A phenylalanine in a loop, directly after a proline, was the most distinctive residue of the site on this target, a bacterial MmcQ-like protein. Methionines and a tyrosine extended the greasy surface around it, and several lysines and an arginine lay nearby.

Target sequence: MDRAGVGKVCLALPGVTLDHPFGEDHDTYKVGGKMFAMVGGHGGVSFKVSDIAYEVLTDTGRAAPAPYMARAKWVHLSDPADWPDDELAEHLATAHGLVAGKLTRKARAELGLS

The starting design was a helical minibinder of 71 residues: NEGEKSEDERFEDQFNEIADVMSIMRKSKNPQVKKYWREIKAMLLNGVDIEEVAKEAIKLKKKAIKILAAQ

Here is the predicted structure of the unmutated complex.
């Protein structure tokens, strides 16, 4: 999928907002005000993963450690079209769930996530 | 995330805080507040430590609030 495809997948998830804190051409997808995925100015995508997925993806070279965000277990794809669309969509939904799961019960309820 | 999550969670929280500040500043039409946004972005691009960037962002946010309140 391309930048528009990533946006469509992310915005279909519950409680998602789009923002541009880092510039007009840097899409930042948030749930409950917390970032879970970003599309950079060059069309690369970064997203949150589990500790296990981080090790597997970076060790196999399927994804790179995300710039600035590797310590928070974010990975980066230079070209999201390199992955099957359904695999990337599943990872974006997982990133959303990881970030949403750290929200308070009240915040999740207000967003319709619980 | 299975072990010591507080340090990595603090790092992630600091990055989200930087993003929230930058979002507010980017939406401003005030030229000085736009300059603060560019200053924070330059710190990130130059690889300044995230804890230091977060401190500066909070400081510049306070200045931006004061400027906008005076308009």

Its first helix ran across the site, and its second helped enclose that phenylalanine, the target's Phe22. All structures and changes in binding described here were computed, and none was measured in the lab.

The first mutant combined Glu12Asn and Ala19Glu in the first helix. Glu12 had formed salt bridges with the target's Lys48 and Lys102, while Ala19 had rested against its Pro21, Phe22 and Met35. This mutant was predicted to bind far more loosely than the starting design. It could not be placed reliably on the target. Removing a paired charge and pushing another into a greasy patch could each have been costly.

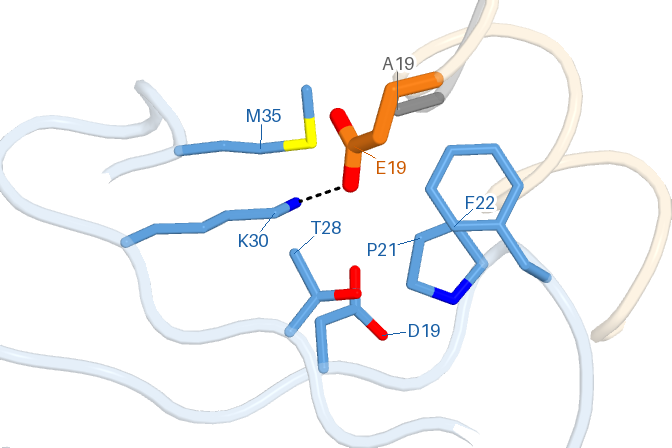
Ala19Glu near the target's Pro21, Phe22 and Met35, with the old side chain in gray, the new one in orange and target residues in blue. These views use one predicted model apiece and draw its polar contacts as dashes; the text counts only contacts that most of the models share.

Ala19Val was then tried alone, at the same patch of target Pro21, Phe22 and Met35. It appeared to impair predicted binding. Valine touched the same residues, but the binder's Asp20 and Lys27 lost their salt bridges to the target's Lys30 and Asp19. The branched side chain probably needed more room and shifted the helix.

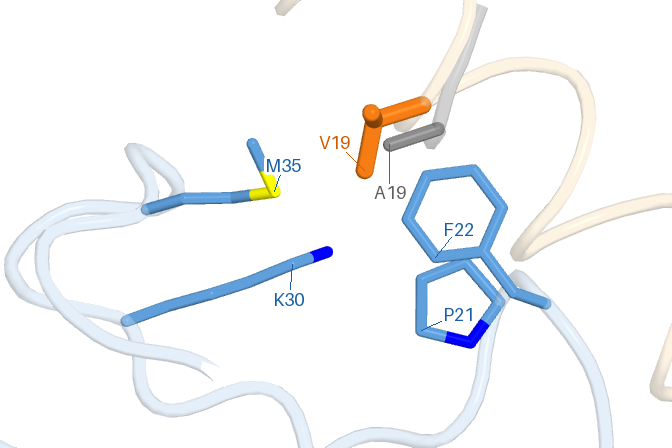
Ala19Val beside the target's Pro21, Phe22, Lys30 and Met35.

Glu12Gln came with Asn16Arg. Glu12 had paired with the target's Lys48 and Lys102, and Asn16 had touched its Lys34 and hydrogen-bonded to its Met35 backbone. The prediction was that this mutant might well bind far less tightly than the starting design. Again no dependable pose emerged. Both substitutions made the binder more positive opposite target lysines, a plausible source of repulsion.

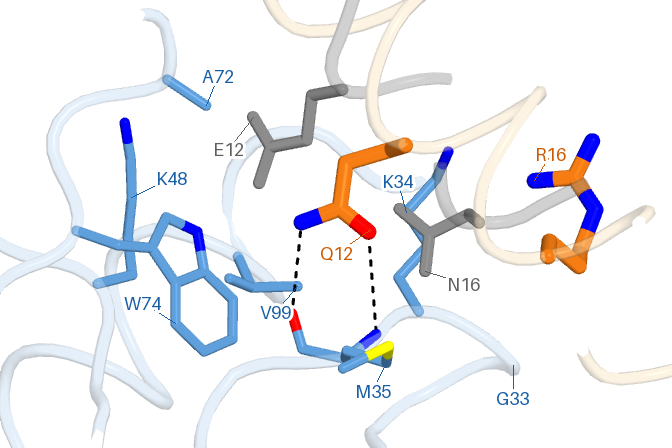
Glu12Gln and Asn16Arg near the target's Lys34, Met35, Lys48 and Trp74.

Asn1Gln altered the binder's first residue, which had no lasting contact with the target. When it was introduced, predicted binding held about steady. Glutamine found no stable partner either, so the starting design was retained.

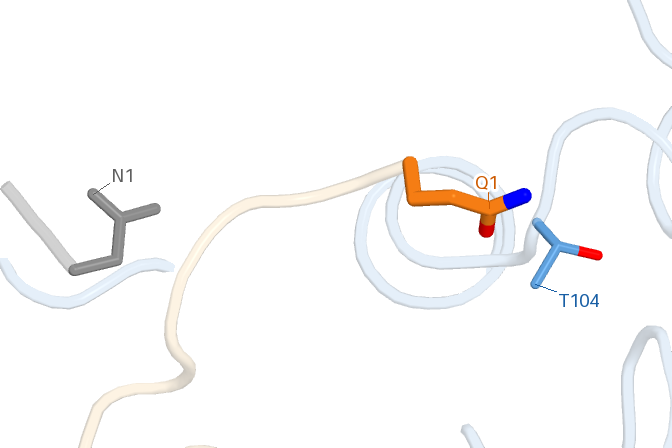
Asn1Gln and the target's Thr104, with the old binder laid onto the new pose.

Phe11Thr and Phe15Met replaced two rings on the first helix. Phe11 had lain against the target's Arg71 and Ala72, and Phe15 against its Phe22, Met35, Tyr68 and Met69. In the modelled complex, this mutant bound more favorably, and it became the best design so far. Thr11 kept Arg71, and Met15 kept all its partners but Met35. Although the binder's Asp8 lost its salt bridges, its Leu44 and Ile50 now packed against the target's Tyr68, and its Val48 gained a backbone hydrogen bond there. The slimmer side chains may together have let the binder settle around that tyrosine.

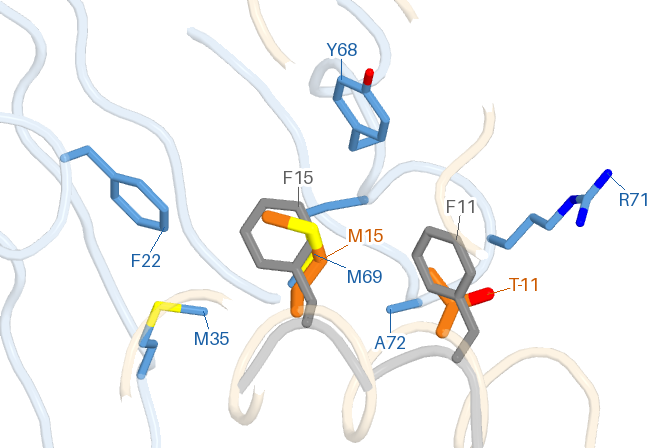
Phe15Met and Phe11Thr among the target's Phe22, Met35, Tyr68, Met69, Arg71 and Ala72.

Arg26Met changed a first-helix residue that had hydrogen-bonded to the backbone of the target's His20 and touched its Gly23 and Glu24. This mutant was predicted to bind about as tightly as the best design so far, and was not kept. Methionine still reached Gly23 and Glu24, suggesting that the lost hydrogen bond contributed little.

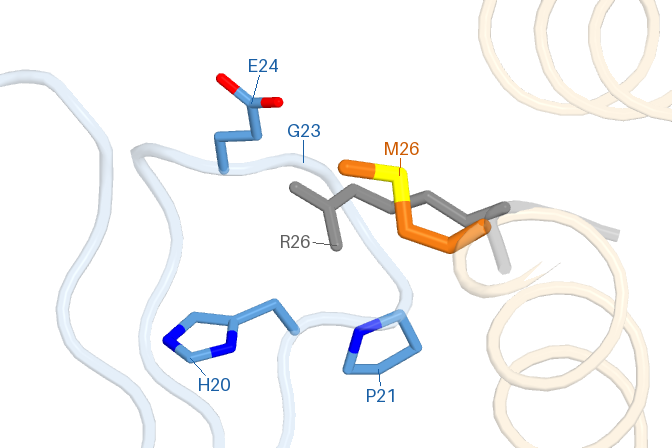
Arg26Met beside the target's His20, Pro21, Gly23 and Glu24.

Met15Phe restored a ring, alongside Ile50Pro in the third helix. Both old residues had touched the target's Tyr68, and Met15 also its Phe22 and Met69. The pair appeared to weaken predicted binding. Phe15 missed Phe22, Pro50 only grazed the target's Arg71, and the binder's Leu44 lost its hold on Tyr68. Disturbed packing around the tyrosine was a likely cause, though either substitution could have been responsible.

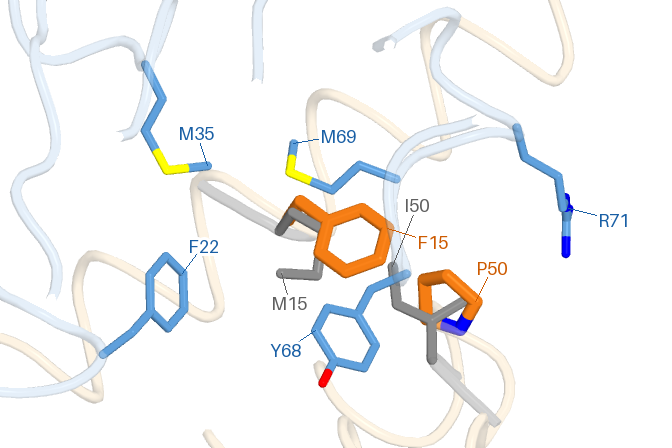
Met15Phe and Ile50Pro near the target's Phe22, Tyr68, Met69 and Arg71.

Thr11Trp and Ala19Ile enlarged two small residues, the first touching the target's Arg71 and the second its Pro21, Phe22 and Met35. By the prediction, this mutant might well bind far less tightly than the best design so far. Trp11 spread over the target's Tyr68, Met69, Arg71 and Ala72, and Ile19 kept alanine's partners, but the binder's Leu44 lost its backbone hydrogen bond to Tyr68. The added bulk probably propped the binder out of position despite the wider contact.

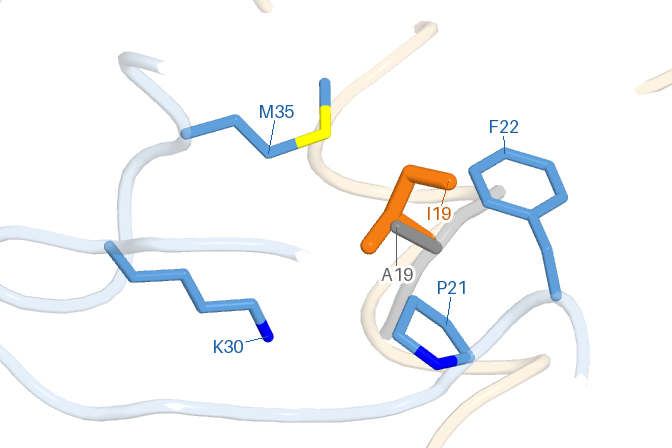
Ala19Ile beside the target's Pro21, Phe22, Lys30 and Met35.

Asp8Glu lengthened a first-helix acid that had lain against the target's Arg71, close to the like charge of its Asp51. With this substitution, the expected result was tighter binding, and the mutant became the best design so far. Glu8 remained near Asp51 but formed salt bridges with the target's Lys48 and Lys102, and both it and the binder's Thr11 now touched the target's Ala72. One extra methylene apparently brought the charge within reach of the lysines.

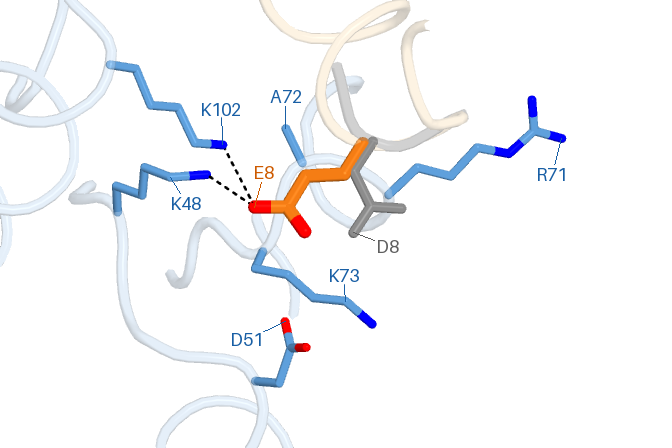
Asp8Glu among the target's Lys48, Asp51, Arg71, Ala72 and Lys102.

Glu8Trp and Ala19Phe put rings in place of the acid paired with the target's Lys48 and Lys102 and the alanine facing its Pro21, Phe22 and Met35. In the computed complex, this mutant bound less favorably than the best design so far. Trp8 leaned on the target's Ala72 and Lys102, and Phe19 reached its Met38 as well, while the binder's Thr11 lost its contacts. The new packing seemingly could not repay the lost salt bridges and altered fit.

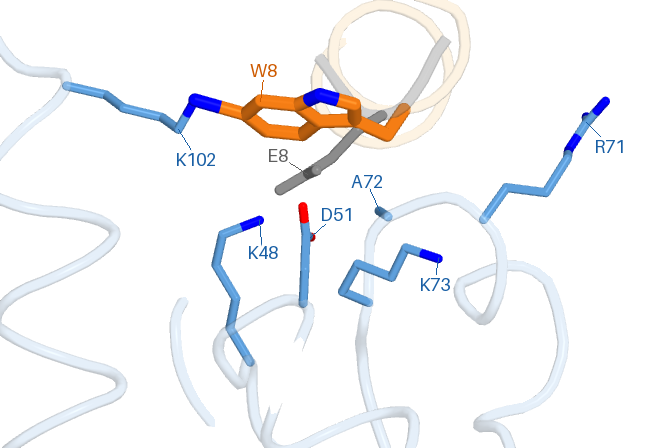
Glu8Trp among the target's Lys48, Asp51, Ala72 and Lys102.

Glu8Arg reversed the charge facing those same lysines, while Lys41Leu replaced a second-helix residue hydrogen-bonded to the backbone of the target's Phe22. This mutant was predicted to bind more loosely. Arg8 paired with the target's Asp51, and Leu41 hardly brushed Phe22. Pairing with Asp51 was probably a poor exchange for the lysines, although the missing hydrogen bond may also have mattered.

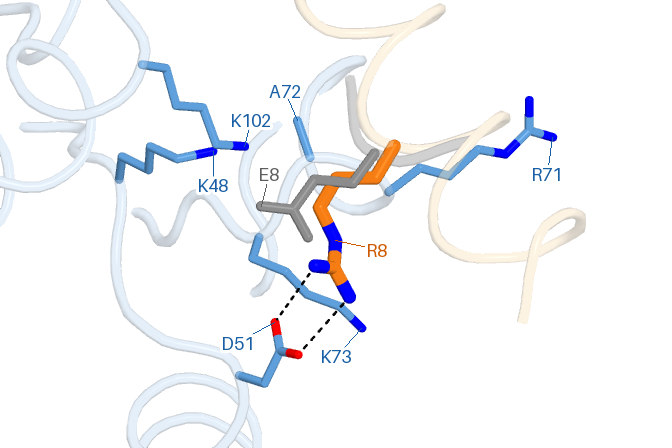
Glu8Arg among the target's Lys48, Asp51, Arg71, Lys73 and Lys102.

Lys27Arg was paired with Leu44Lys. Lys27 had formed a salt bridge with the target's Asp19, and Leu44, in the second helix, had packed against its Phe22 and Tyr68, with a backbone hydrogen bond to the latter. Together they appeared to impair predicted binding severely. Arg27 kept the salt bridge, and Lys44 touched both rings but lost the hydrogen bond. A charge between aromatic rings seemed the likelier problem.

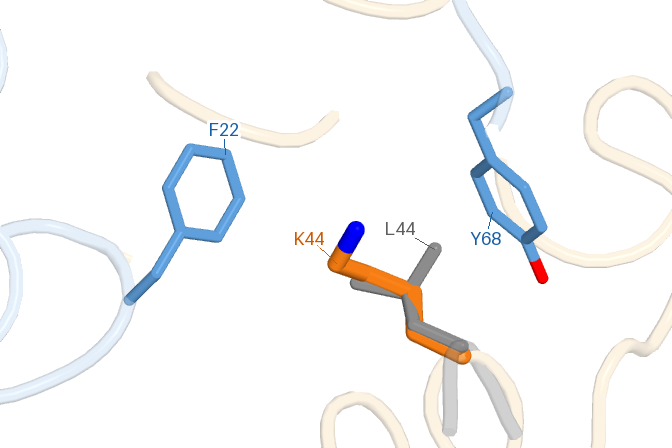
Leu44Lys beside the target's Phe22 and Tyr68.

Ser23Val and Leu44Tyr followed. Ser23 had hydrogen-bonded to the target's Asp19 and touched its Pro21, while Leu44 had bridged its Phe22 and Tyr68. The prediction suggested that this mutant might well bind far less tightly than the best design so far. Val23 touched Asp19 without a hydrogen bond. Tyr44 preserved leucine's contacts, but the binder's Ala19 came away from the target's Phe22 and Met35. An unpaired aspartate, an oversized ring or both could have accounted for the loss.

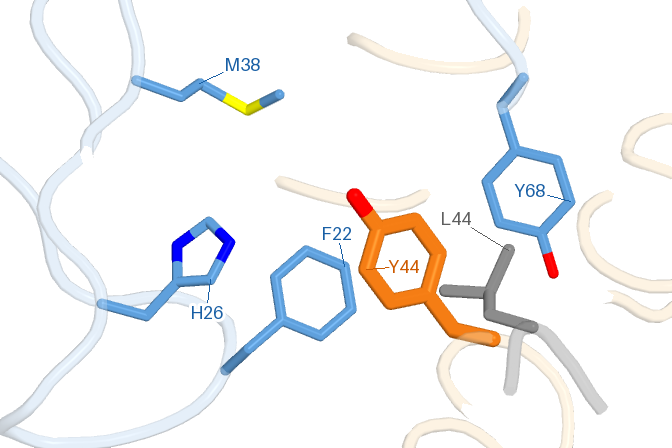
Leu44Tyr near the target's Phe22, His26, Met38 and Tyr68.

Asp20Ser and Met22Phe changed the first helix where Asp20 had paired with the target's Lys30 and Met22 had covered its Pro21 and Phe22. Introducing them gave much looser predicted binding. Ser20 had no lasting partner. The new ring kept methionine's contacts, but the binder's Trp37 and Leu44 no longer packed against the target's Phe22. It may have crowded them out, compounding the loss of the salt bridge.

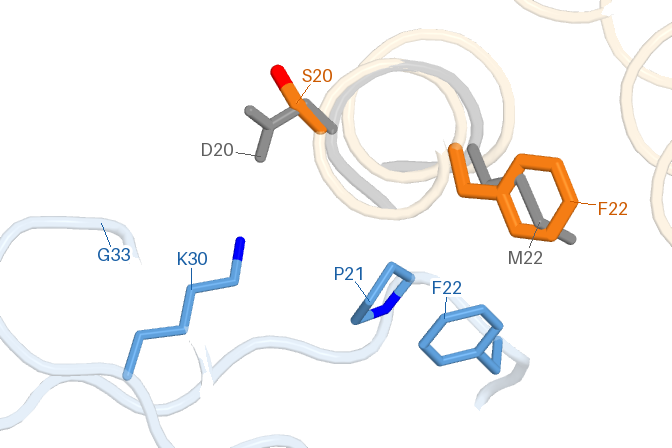
Met22Phe and Asp20Ser near the target's Pro21, Phe22, Lys30 and Gly33.

Glu9Leu, in the first helix, came with Leu68Ile in the third. Glu9 had only skimmed the target's Lys102, and Leu68 had made no regular contact. In the modelled complex, this mutant bound more favorably, and it became the best design so far. Leu9 packed against Lys102, while Ile68 stayed clear of the target. The binder's Lys5 gained a salt bridge to the target's Asp51, and its Lys27 lost the one to Asp19. Leucine plausibly suited the lysine's hydrocarbon stem, but its effect was not isolated.

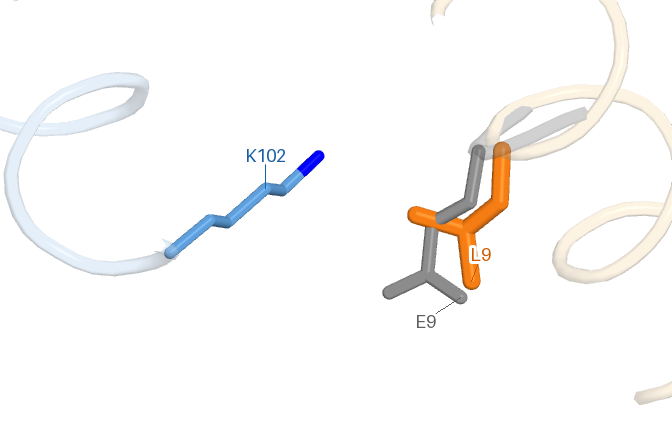
Glu9Leu beside the target's Lys102.

Leu9Phe put a ring in place of the leucine lying against the target's Lys102. This mutant was predicted to bind about as tightly as the best design so far, and was not kept. Phenylalanine packed against the same lysine, suggesting that either nonpolar side chain sufficed.

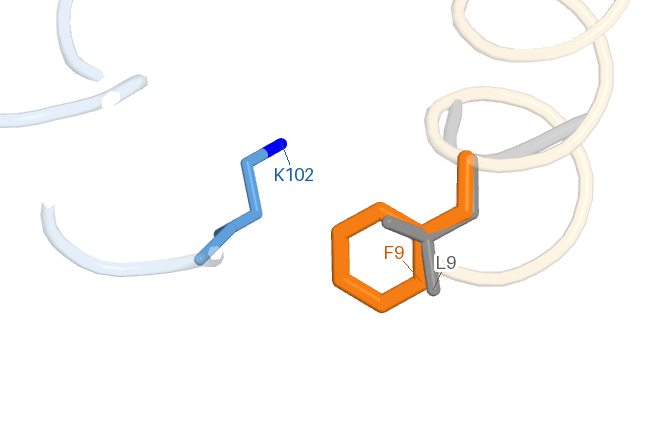
Leu9Phe beside the target's Lys102.

The best design overall carried Asp8Glu, Glu9Leu, Phe11Thr, Phe15Met and Leu68Ile. It had a confidently modelled interface and was predicted to bind far better than the starting design.

Final sequence: NEGEKSEELRTEDQMNEIADVMSIMRKSKNPQVKKYWREIKAMLLNGVDIEEVAKEAIKLKKKAIKIIAAQ

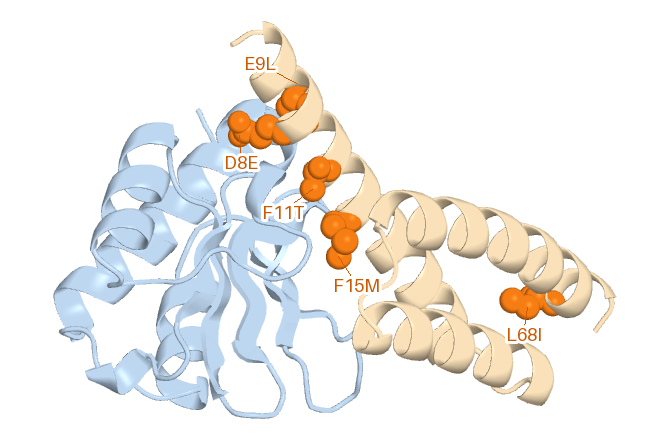
The final complex, with the target in pale blue, the binder in pale orange and the side chains that differ from the start as orange spheres.

For this target, the predictions favored a close nonpolar fit flanked by well-placed acids. The binder's Ala19, Met22, Trp37 and Leu44 enclosed the target's Phe22, while its Met15, Leu44 and Ile50 met the target's Tyr68. Position 19 did best with alanine, and threonine at 11 with methionine at 15 was preferred to a pair of phenylalanines. Glutamates at binder positions 8 and 12 served the target's Lys48 and Lys102, and Asp20 served its Lys30. Leucine or phenylalanine suited position 9, whereas the substitutions at 1 and 26 made little difference.

The predictions argued against extra bulk at binder positions 11, 19, 22 and 44, charge in the greasy patch, and removal of the acids facing lysines. They also favored keeping the hydrogen bonds of the binder's Asn16, Ser23 and Lys41. Most of these cautions came from paired substitutions, so they were less certain for any single position than the preferences for Glu8 over aspartate and Ala19 over valine.